A glutamate, the first of two side by side on a helix, marks our site on the YtzH-like protein from Virgibacillus. The binder is an antibody Fv. Every structure here is a prediction, and every verdict on binding is drawn from those structures, not from measurement.

The target: MLTVNDQLTVLHDILTEQSEECCGDINEYKQIKRIIQTLMANESITDEELLSLLPEIYNYGIQGEQAQNLEEHVTTNKGNIETWTSHIIQSNLE

The starting antibody: VH: EVQLVQSGAEVKKPGSSVKVSCKASGYTFTSHAIHWVRQAPGQGLEWIGYIFTKNGNTKYAQKFQGRVTLTSDKSTSTAYMELSSLRSEDTAVYYCARLPPRQLAIAVWGQGTTVTVSS VL: DIQMTQSPSSLSASVGDRVTITCRASEHIVFALSWYQQKPGKVPKLLIYNIKKLHEGVPSRFSGSGSGTDFTLTISSLQPEDVATYYCQHYWLVPPTFGQGTRLEIK

Predicted starting complex, target first:
Amino acid sequence: MLTVNDQLTVLHDILTEQSEECCGDINEYKQIKRIIQTLMANESITDEELLSLLPEIYNYGIQGEQAQNLEEHVTTNKGNIETWTSHIIQSNLE
Amino acid sequence: EVQLVQSGAEVKKPGSSVKVSCKASGYTFTSHAIHWVRQAPGQGLEWIGYIFTKNGNTKYAQKFQGRVTLTSDKSTSTAYMELSSLRSEDTAVYYCARLPPRQLAIAVWGQGTTVTVSS
Amino acid sequence: DIQMTQSPSSLSASVGDRVTITCRASEHIVFALSWYQQKPGKVPKLLIYNIKKLHEGVPSRFSGSGSGTDFTLTISSLQPEDVATYYCQHYWLVPPTFGQGTRLEIK
């Protein structure tokens, strides 16, 4: 079983890689959704600001699975990804 | 015991402003956001906004954008809601509230502050 | 913004009845759907969070279910103290919004 820290690290790495390399794939979006579902079902997140962002990240995953233009989906969300990854990093330092 | 204690009832004239306080106790004030919700007489619950007390970040419902300001004071563990350009439709009970740990739901409510706007 | 529409707007039932209240969201909600009870003159009280999880201290006759856009609060055997207005709320996206409420009375 992955720890909360491990799950957040995987989430951070997927999001960062998508932002830096401009393309996601359907398996990455499915993995984002699974991580968020696990974090929320297990009530694993204590940082309330990060907790309030989890539904946004999940929705990004849903939209990525359905996106016709995968590059555009990432580029449209670059500002959001920066916000999400920043909060993930801050949560893990504690 | 977690408590949120609000300031007393206010009677205001149209066009003025009101500032409601919410003093928190029984937990680390900076570990949770403070949410604000109102309820007009005989009506349902309406979310106004929140403030993350750690860093001052706020979000407001679109309806209140431009008229509401949420602030907090870490040294007194107190959150504030200021609503300006008051109208009779702003007559309501105003609640501050807090989420429980790790959940996106509201579990802790202040006692409410009645704000009456009348000429 | 996600709109939450409750039905019925009001409801009368007898003690011991099974009561259902529904909440429909304008968009899909995966988690973060909660139910509140508000008695006259009192502050709201959390009953159910995360669709079906019972908040501490809430009687087990209350339960939540649903997925997607359709959610249900059920009271398995209505008690006199359950007279209240019930609200659903999502916190799936900001702004978190409430349903308009369902007033429950005893016949």

Numbering runs sequentially along each chain. Antibody residues carry VH or VL, and all others are the target's. We compare each mutant with the template, the best design so far.

We begin with VH Asn55→Ser, VH Asn57→Tyr and VH Leu99→Thr. Both asparagines hydrogen-bond to Glu49, and the leucine rests against Glu48. The mutant ranks lower. Serine and threonine each make a hydrogen bond, but tyrosine only grazes Glu49, and that lost bond may be the cost.

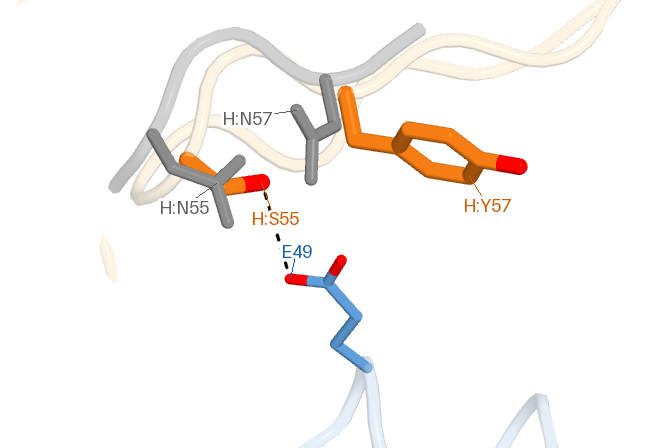
VH Asn55→Ser and VH Asn57→Tyr beside Glu49, with old side chains gray, new ones orange and target residues blue. In every panel, a dashed line is a polar contact in that particular model; the description keeps to bonds found in a majority of the models.

Next, VH Asn57→Ser changes a Glu49 partner, while VH Leu104→Arg replaces a CDR-H3 leucine lying on Leu51 and Pro55. The predicted loss is large. No reliable pose emerges, though a charge plausibly suits that greasy patch poorly.

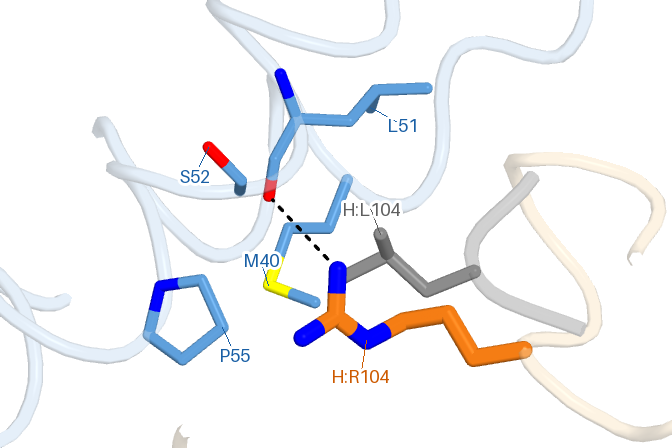
VH Leu104→Arg with Met40, Leu51, Ser52 and Pro55.

Now take VH Ser31→Lys, at the fringe of Glu48, with VH Asn55→His and VH Asn57→Arg, at the two hydrogen bonds to Glu49. This is computed to be favorable and becomes the template. Arginine forms a salt bridge with Glu49 and VH His32 meets Glu48, while the lysine and new histidine make only glancing contact. Charge pairing is the likeliest explanation.

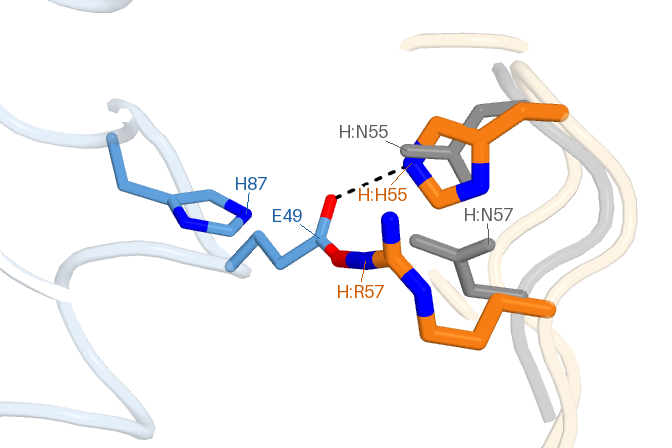
VH Asn57→Arg and VH Asn55→His with Glu49 and His87.

On the light chain come VL Val30→Phe, VL Ala32→Tyr and VL Val94→Pro. Only the first of these sites has a steady partner, Tyr58. The ranking is essentially unchanged, so the template stays. The pose shifts: phenylalanine spans Met40 and Tyr58, but tyrosine and proline hardly reach the target. CDR-H3 gives up several contacts, perhaps cancelling the gains.

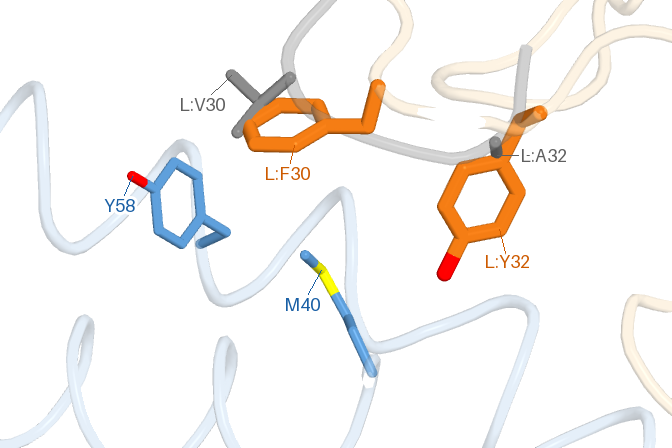
VL Val30→Phe and VL Ala32→Tyr with Met40 and Tyr58.

VH Lys31→Gln, VH Leu104→Val and VL Val30→Asp alter, respectively, a faint contact with Glu48, packing on Leu51, Ser52 and Pro55, and packing on Tyr58. The calculation strongly disfavors them. There is no trustworthy pose to inspect, but shortening one hydrophobic contact and charging another could both contribute.

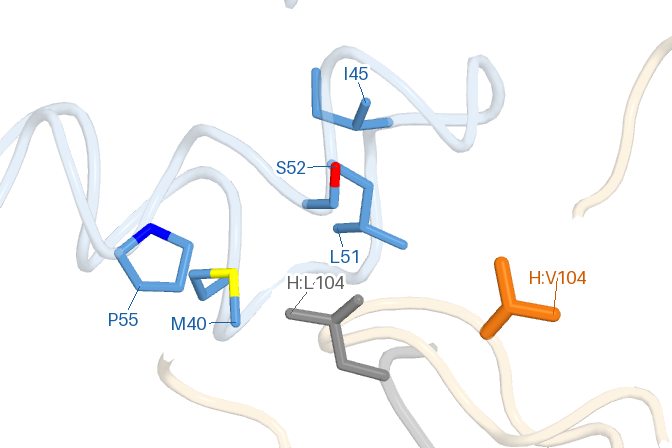
VH Leu104→Val, overlaid on the template's pose, with Met40, Leu51, Ser52 and Pro55.

Here VL Val30→Phe and VL Ala32→Tyr return, joined by VH Pro101→Ser and VH Arg102→Gly. The valine touches Tyr58, the arginine Glu43 and Thr46, and the others nothing steadily. We get a predicted gain and a new template. In a shifted pose, both rings reach Met40, with phenylalanine also on Tyr58 and tyrosine on Pro55. Serine meets Glu48, glycine makes no lasting contact, and VH Gln103 hydrogen-bonds to the Met40 backbone. A more flexible CDR-H3 may let the rings settle.

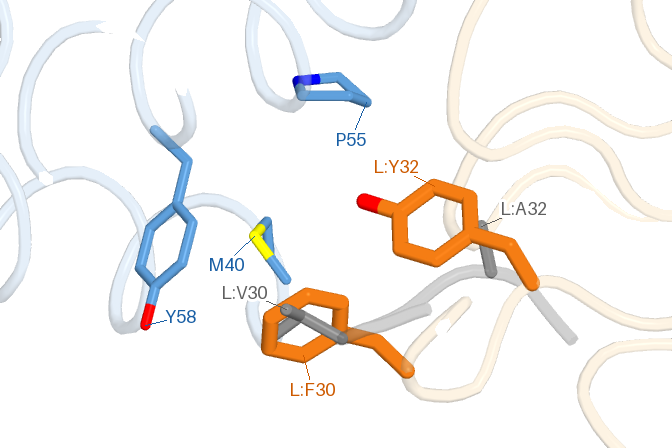
VL Val30→Phe and VL Ala32→Tyr with Met40, Pro55 and Tyr58.

Consider VH Ser101→Pro, VH Gly102→Asn and VL Tyr32→Gly, where serine touches Glu48, glycine is free, and tyrosine covers Met40 and Pro55. This mutant ranks far lower. The pose moves, and although asparagine bonds to the Glu43 backbone, the other two positions lose contact and VH Gln103 loses its hydrogen bond. The new bond apparently cannot compensate.

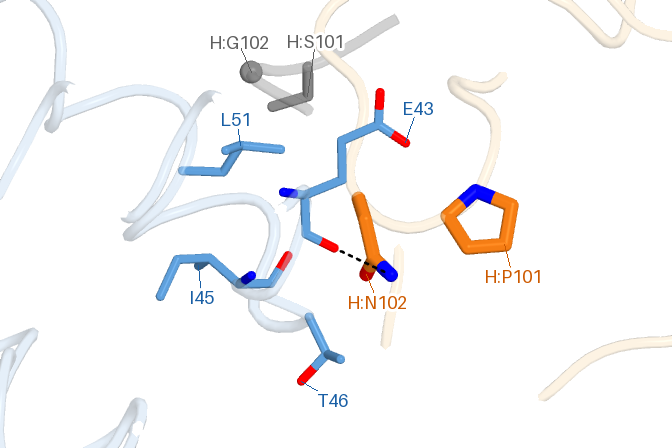
VH Gly102→Asn and VH Ser101→Pro, with the template overlaid on the new pose, near Glu43, Thr46 and Leu51.

VH Arg57→Lys changes the bridge to Glu49, VH Gln103→Pro the bond to the Met40 backbone, and VL Leu93→Met the packing on Pro55 and Glu56. Together they are expected to hurt. Lysine keeps the bridge, so suspicion falls on proline, which touches Glu43 and Leu51 but cannot donate a hydrogen bond, and on methionine, which retains only Pro55.

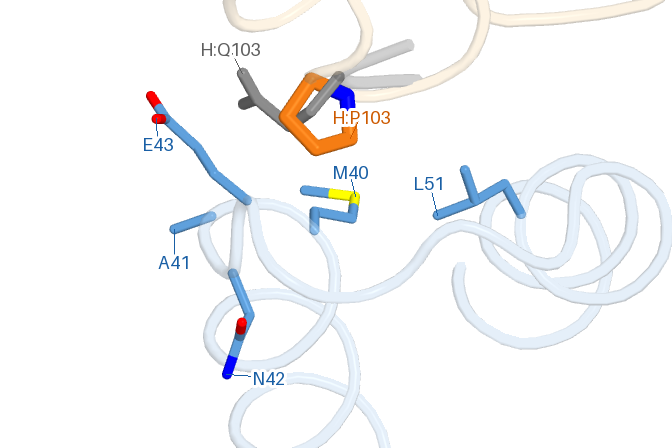
VH Gln103→Pro with Met40, Ala41, Glu43 and Leu51.

The next mutant combines VH Phe52→Trp, VH Arg57→Thr, VH Leu104→Phe and VL Tyr32→Leu. The old residues engage, in order, Glu48, Glu49 and Ser52; Glu49; Thr46, Glu48 and Leu51; and Met40 and Pro55. The result is computed to be very unfavorable. The salt bridge vanishes and each of the other positions loses a partner, so the damage is probably shared.

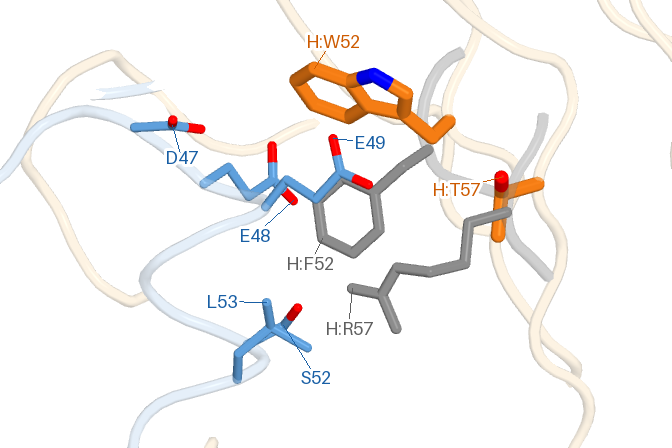
VH Phe52→Trp and VH Arg57→Thr with Glu48, Glu49 and Ser52.

What about VH Ser101→Arg, beside Glu48, with VL Phe30→Tyr and VL Tyr32→Phe, which exchange the two rings on Met40? The calculation disfavors it. Arginine lies along Glu48, Leu51 and Ser52 without a salt bridge. The first ring lets go of Met40 and the second of Pro55, suggesting that the hydroxyl's placement matters.

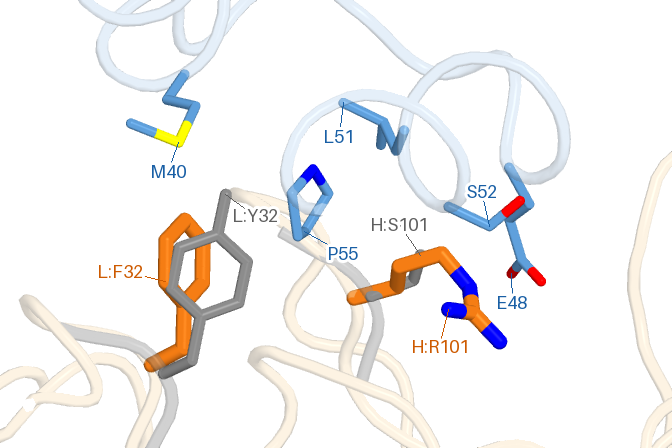
VH Ser101→Arg and VL Tyr32→Phe with Met40, Glu48, Leu51 and Pro55.

VH Ser101→Pro, VL Phe30→Val and VL Tyr32→Gly replace that serine and both rings, while VL Lys52→Asp changes a residue with no steady partner. A large predicted loss follows. Of the four, only valine holds a contact, with Tyr58. The pose shifts and VL Lys53 loses its salt bridge to Glu43, perhaps partly because of the neighboring acid.

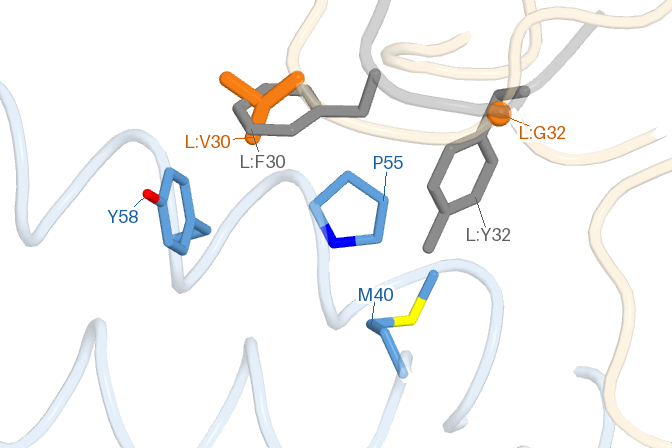
VL Phe30→Val and VL Tyr32→Gly with Met40, Pro55 and Tyr58.

We turn to VH Phe52→Leu and VH Ser101→Asp. Both old residues touch Glu48, and the phenylalanine also covers Glu49 and Ser52. The pair is expected to hurt badly. The model finds no convincing pose, and repulsion between aspartate and Glu48 is one plausible cause.

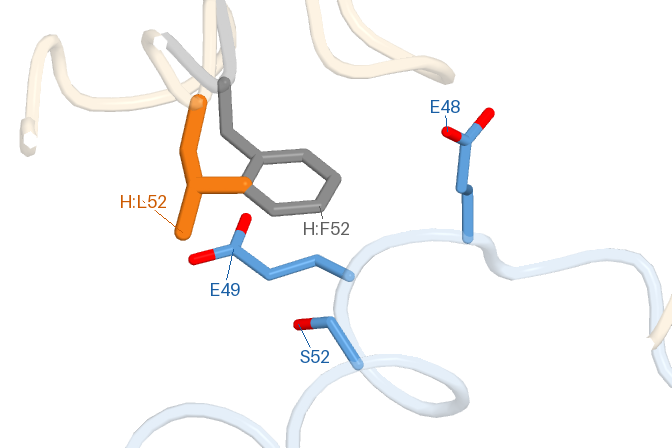
VH Phe52→Leu, overlaid on the template's pose, with Glu48, Glu49 and Ser52.

VH Gly56→Asp, in CDR-H2, and VL Pro96→Tyr, in CDR-L3, replace residues with no steady target contact. The mutant ranks higher and takes over as the template. Neither newcomer engages the target, yet VH Arg98 now forms a salt bridge with Glu48 and VL Leu93 reaches Asn59. The effect seems indirect, and we cannot assign it to either substitution.

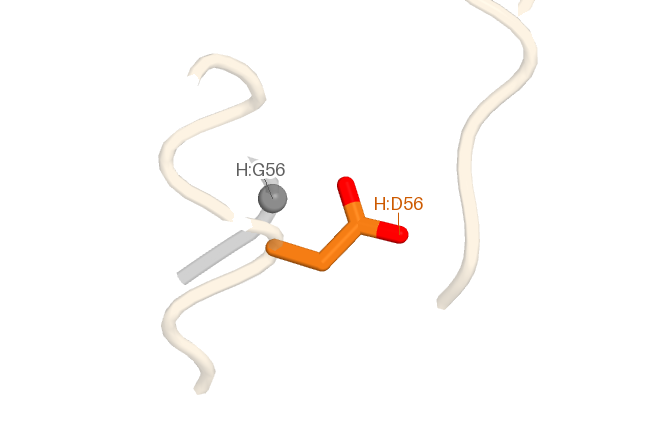
VH Gly56→Asp, with no target residue close enough to draw.

Then come VL Tyr32→Pro, at the ring on Met40 and Pro55, and VL Lys53→Arg, at the bridge to Glu43. These are computed to be unfavorable. Arginine preserves the bridge, but proline leaves the target and VL Leu93 slips off Asn59. The missing ring probably outweighs several new heavy-chain contacts.

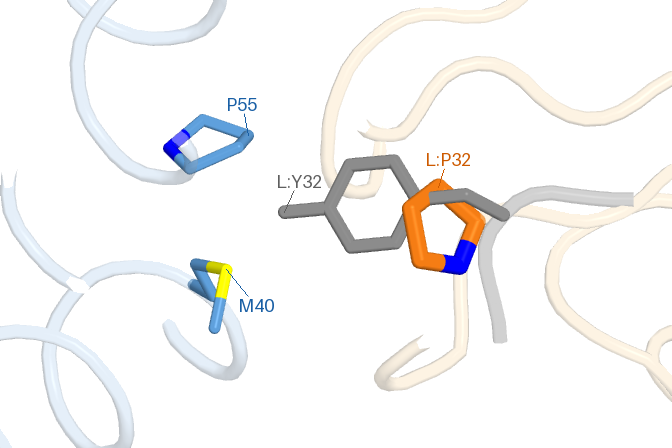
VL Tyr32→Pro with Met40 and Pro55.

VH Phe52→Leu now pairs with VH Leu104→Tyr, changing the packing on Glu48, Glu49 and Ser52, and on Glu48 and Leu51. The prediction is a loss. The new leucine misses Ser52, and tyrosine touches only Thr46. VH His55 gains hydrogen bonds to Glu49, but the salt bridges from VH Arg57 and VH Arg98 disappear, likely a poor exchange.

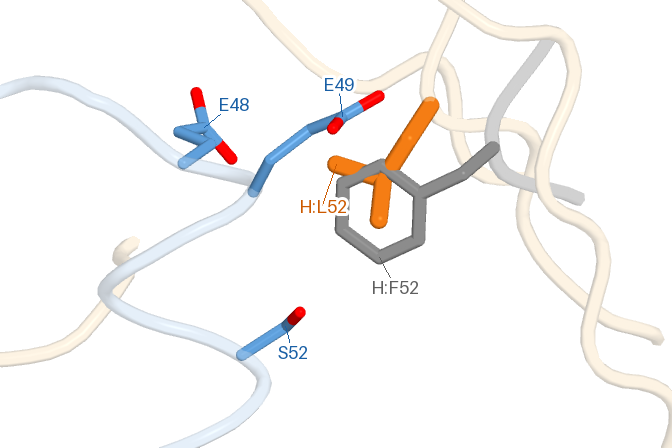
VH Phe52→Leu with Glu48, Glu49 and Ser52.

VH Leu104→Arg and VL Leu93→Arg put charges where one leucine touches Glu48 and Leu51, and the other Pro55, Glu56 and Asn59. They are heavily disfavored by the calculation. The first arginine keeps only Leu51, and the second merely brushes Asn59. Neither pairs with a nearby glutamate, so they seem to sacrifice packing for little return.

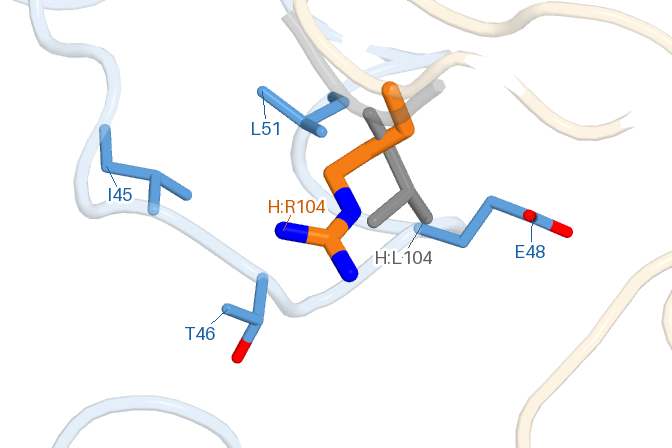
VH Leu104→Arg with Thr46, Glu48 and Leu51.

On this template we also make VH Ser101→Pro, at Glu48, with VL Phe30→Val and VL Tyr32→Gly, at the rings spanning Met40, Pro55 and Tyr58. The mutant ranks lower. Proline does touch Glu48 and Leu51, but valine keeps only Tyr58, glycine contacts nothing, and the VH Arg98 bridge is gone. Uncovering Met40 and losing that bridge probably both matter.

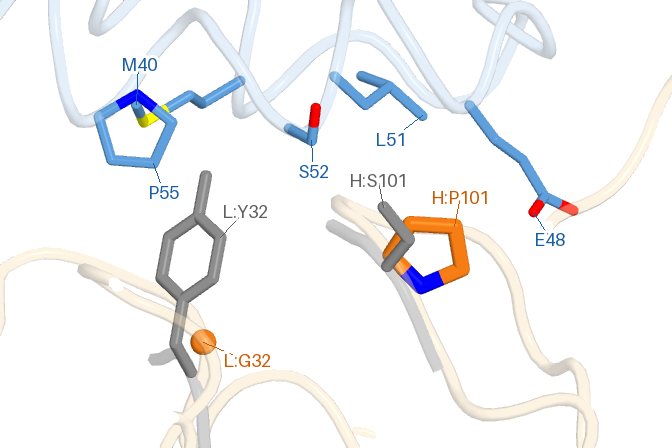
VH Ser101→Pro and VL Tyr32→Gly with Met40, Glu48, Leu51 and Pro55.

The best design overall is therefore the template that gained VH Asp56 and VL Tyr96. It also carries VH Lys31, VH His55, VH Arg57, VH Ser101, VH Gly102, VL Phe30 and VL Tyr32. It ranks far above the start, with a confidently predicted interface.

Its sequence: VH: EVQLVQSGAEVKKPGSSVKVSCKASGYTFTKHAIHWVRQAPGQGLEWIGYIFTKHDRTKYAQKFQGRVTLTSDKSTSTAYMELSSLRSEDTAVYYCARLPSGQLAIAVWGQGTTVTVSS VL: DIQMTQSPSSLSASVGDRVTITCRASEHIFFYLSWYQQKPGKVPKLLIYNIKKLHEGVPSRFSGSGSGTDFTLTISSLQPEDVATYYCQHYWLVPYTFGQGTRLEIK

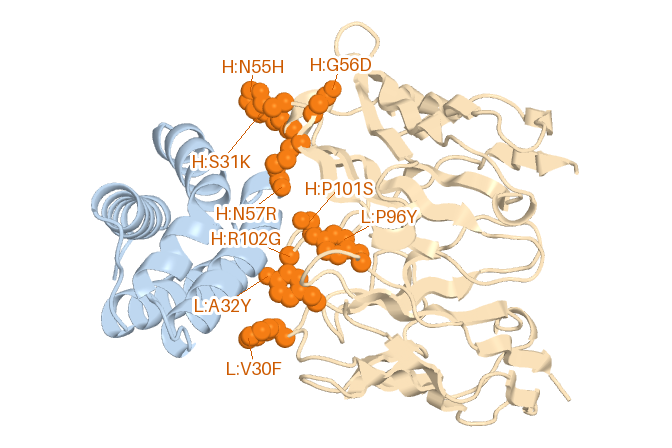
The final complex, with the target pale blue, the antibody pale orange and side chains that differ from the start as orange spheres.

So what does this target want? The predictions favor positive partners for its glutamates: VH Arg98 for Glu48, VH Arg57 for Glu49 and VL Lys53 for Glu43. They favor aromatic cover over Met40, Pro55 and Tyr58, supplied by VL Phe30, VL Phe31, VL Tyr32 and VL Trp92, and the ring of VH Phe52 across Glu48, Glu49 and Ser52. VH Leu104 and VL Leu93 provide aliphatic packing on Leu51 and Pro55, respectively. In CDR-H3, small residues at VH 101 and 102 accompany the hydrogen bond from VH Gln103 to the Met40 backbone.

Because substitutions come in groups, these individual preferences remain inferences. Still, the calculations argue against shrinking the light-chain rings, placing an acid beside Glu48, or trading those two leucines for arginine, however acidic the surrounding surface looks.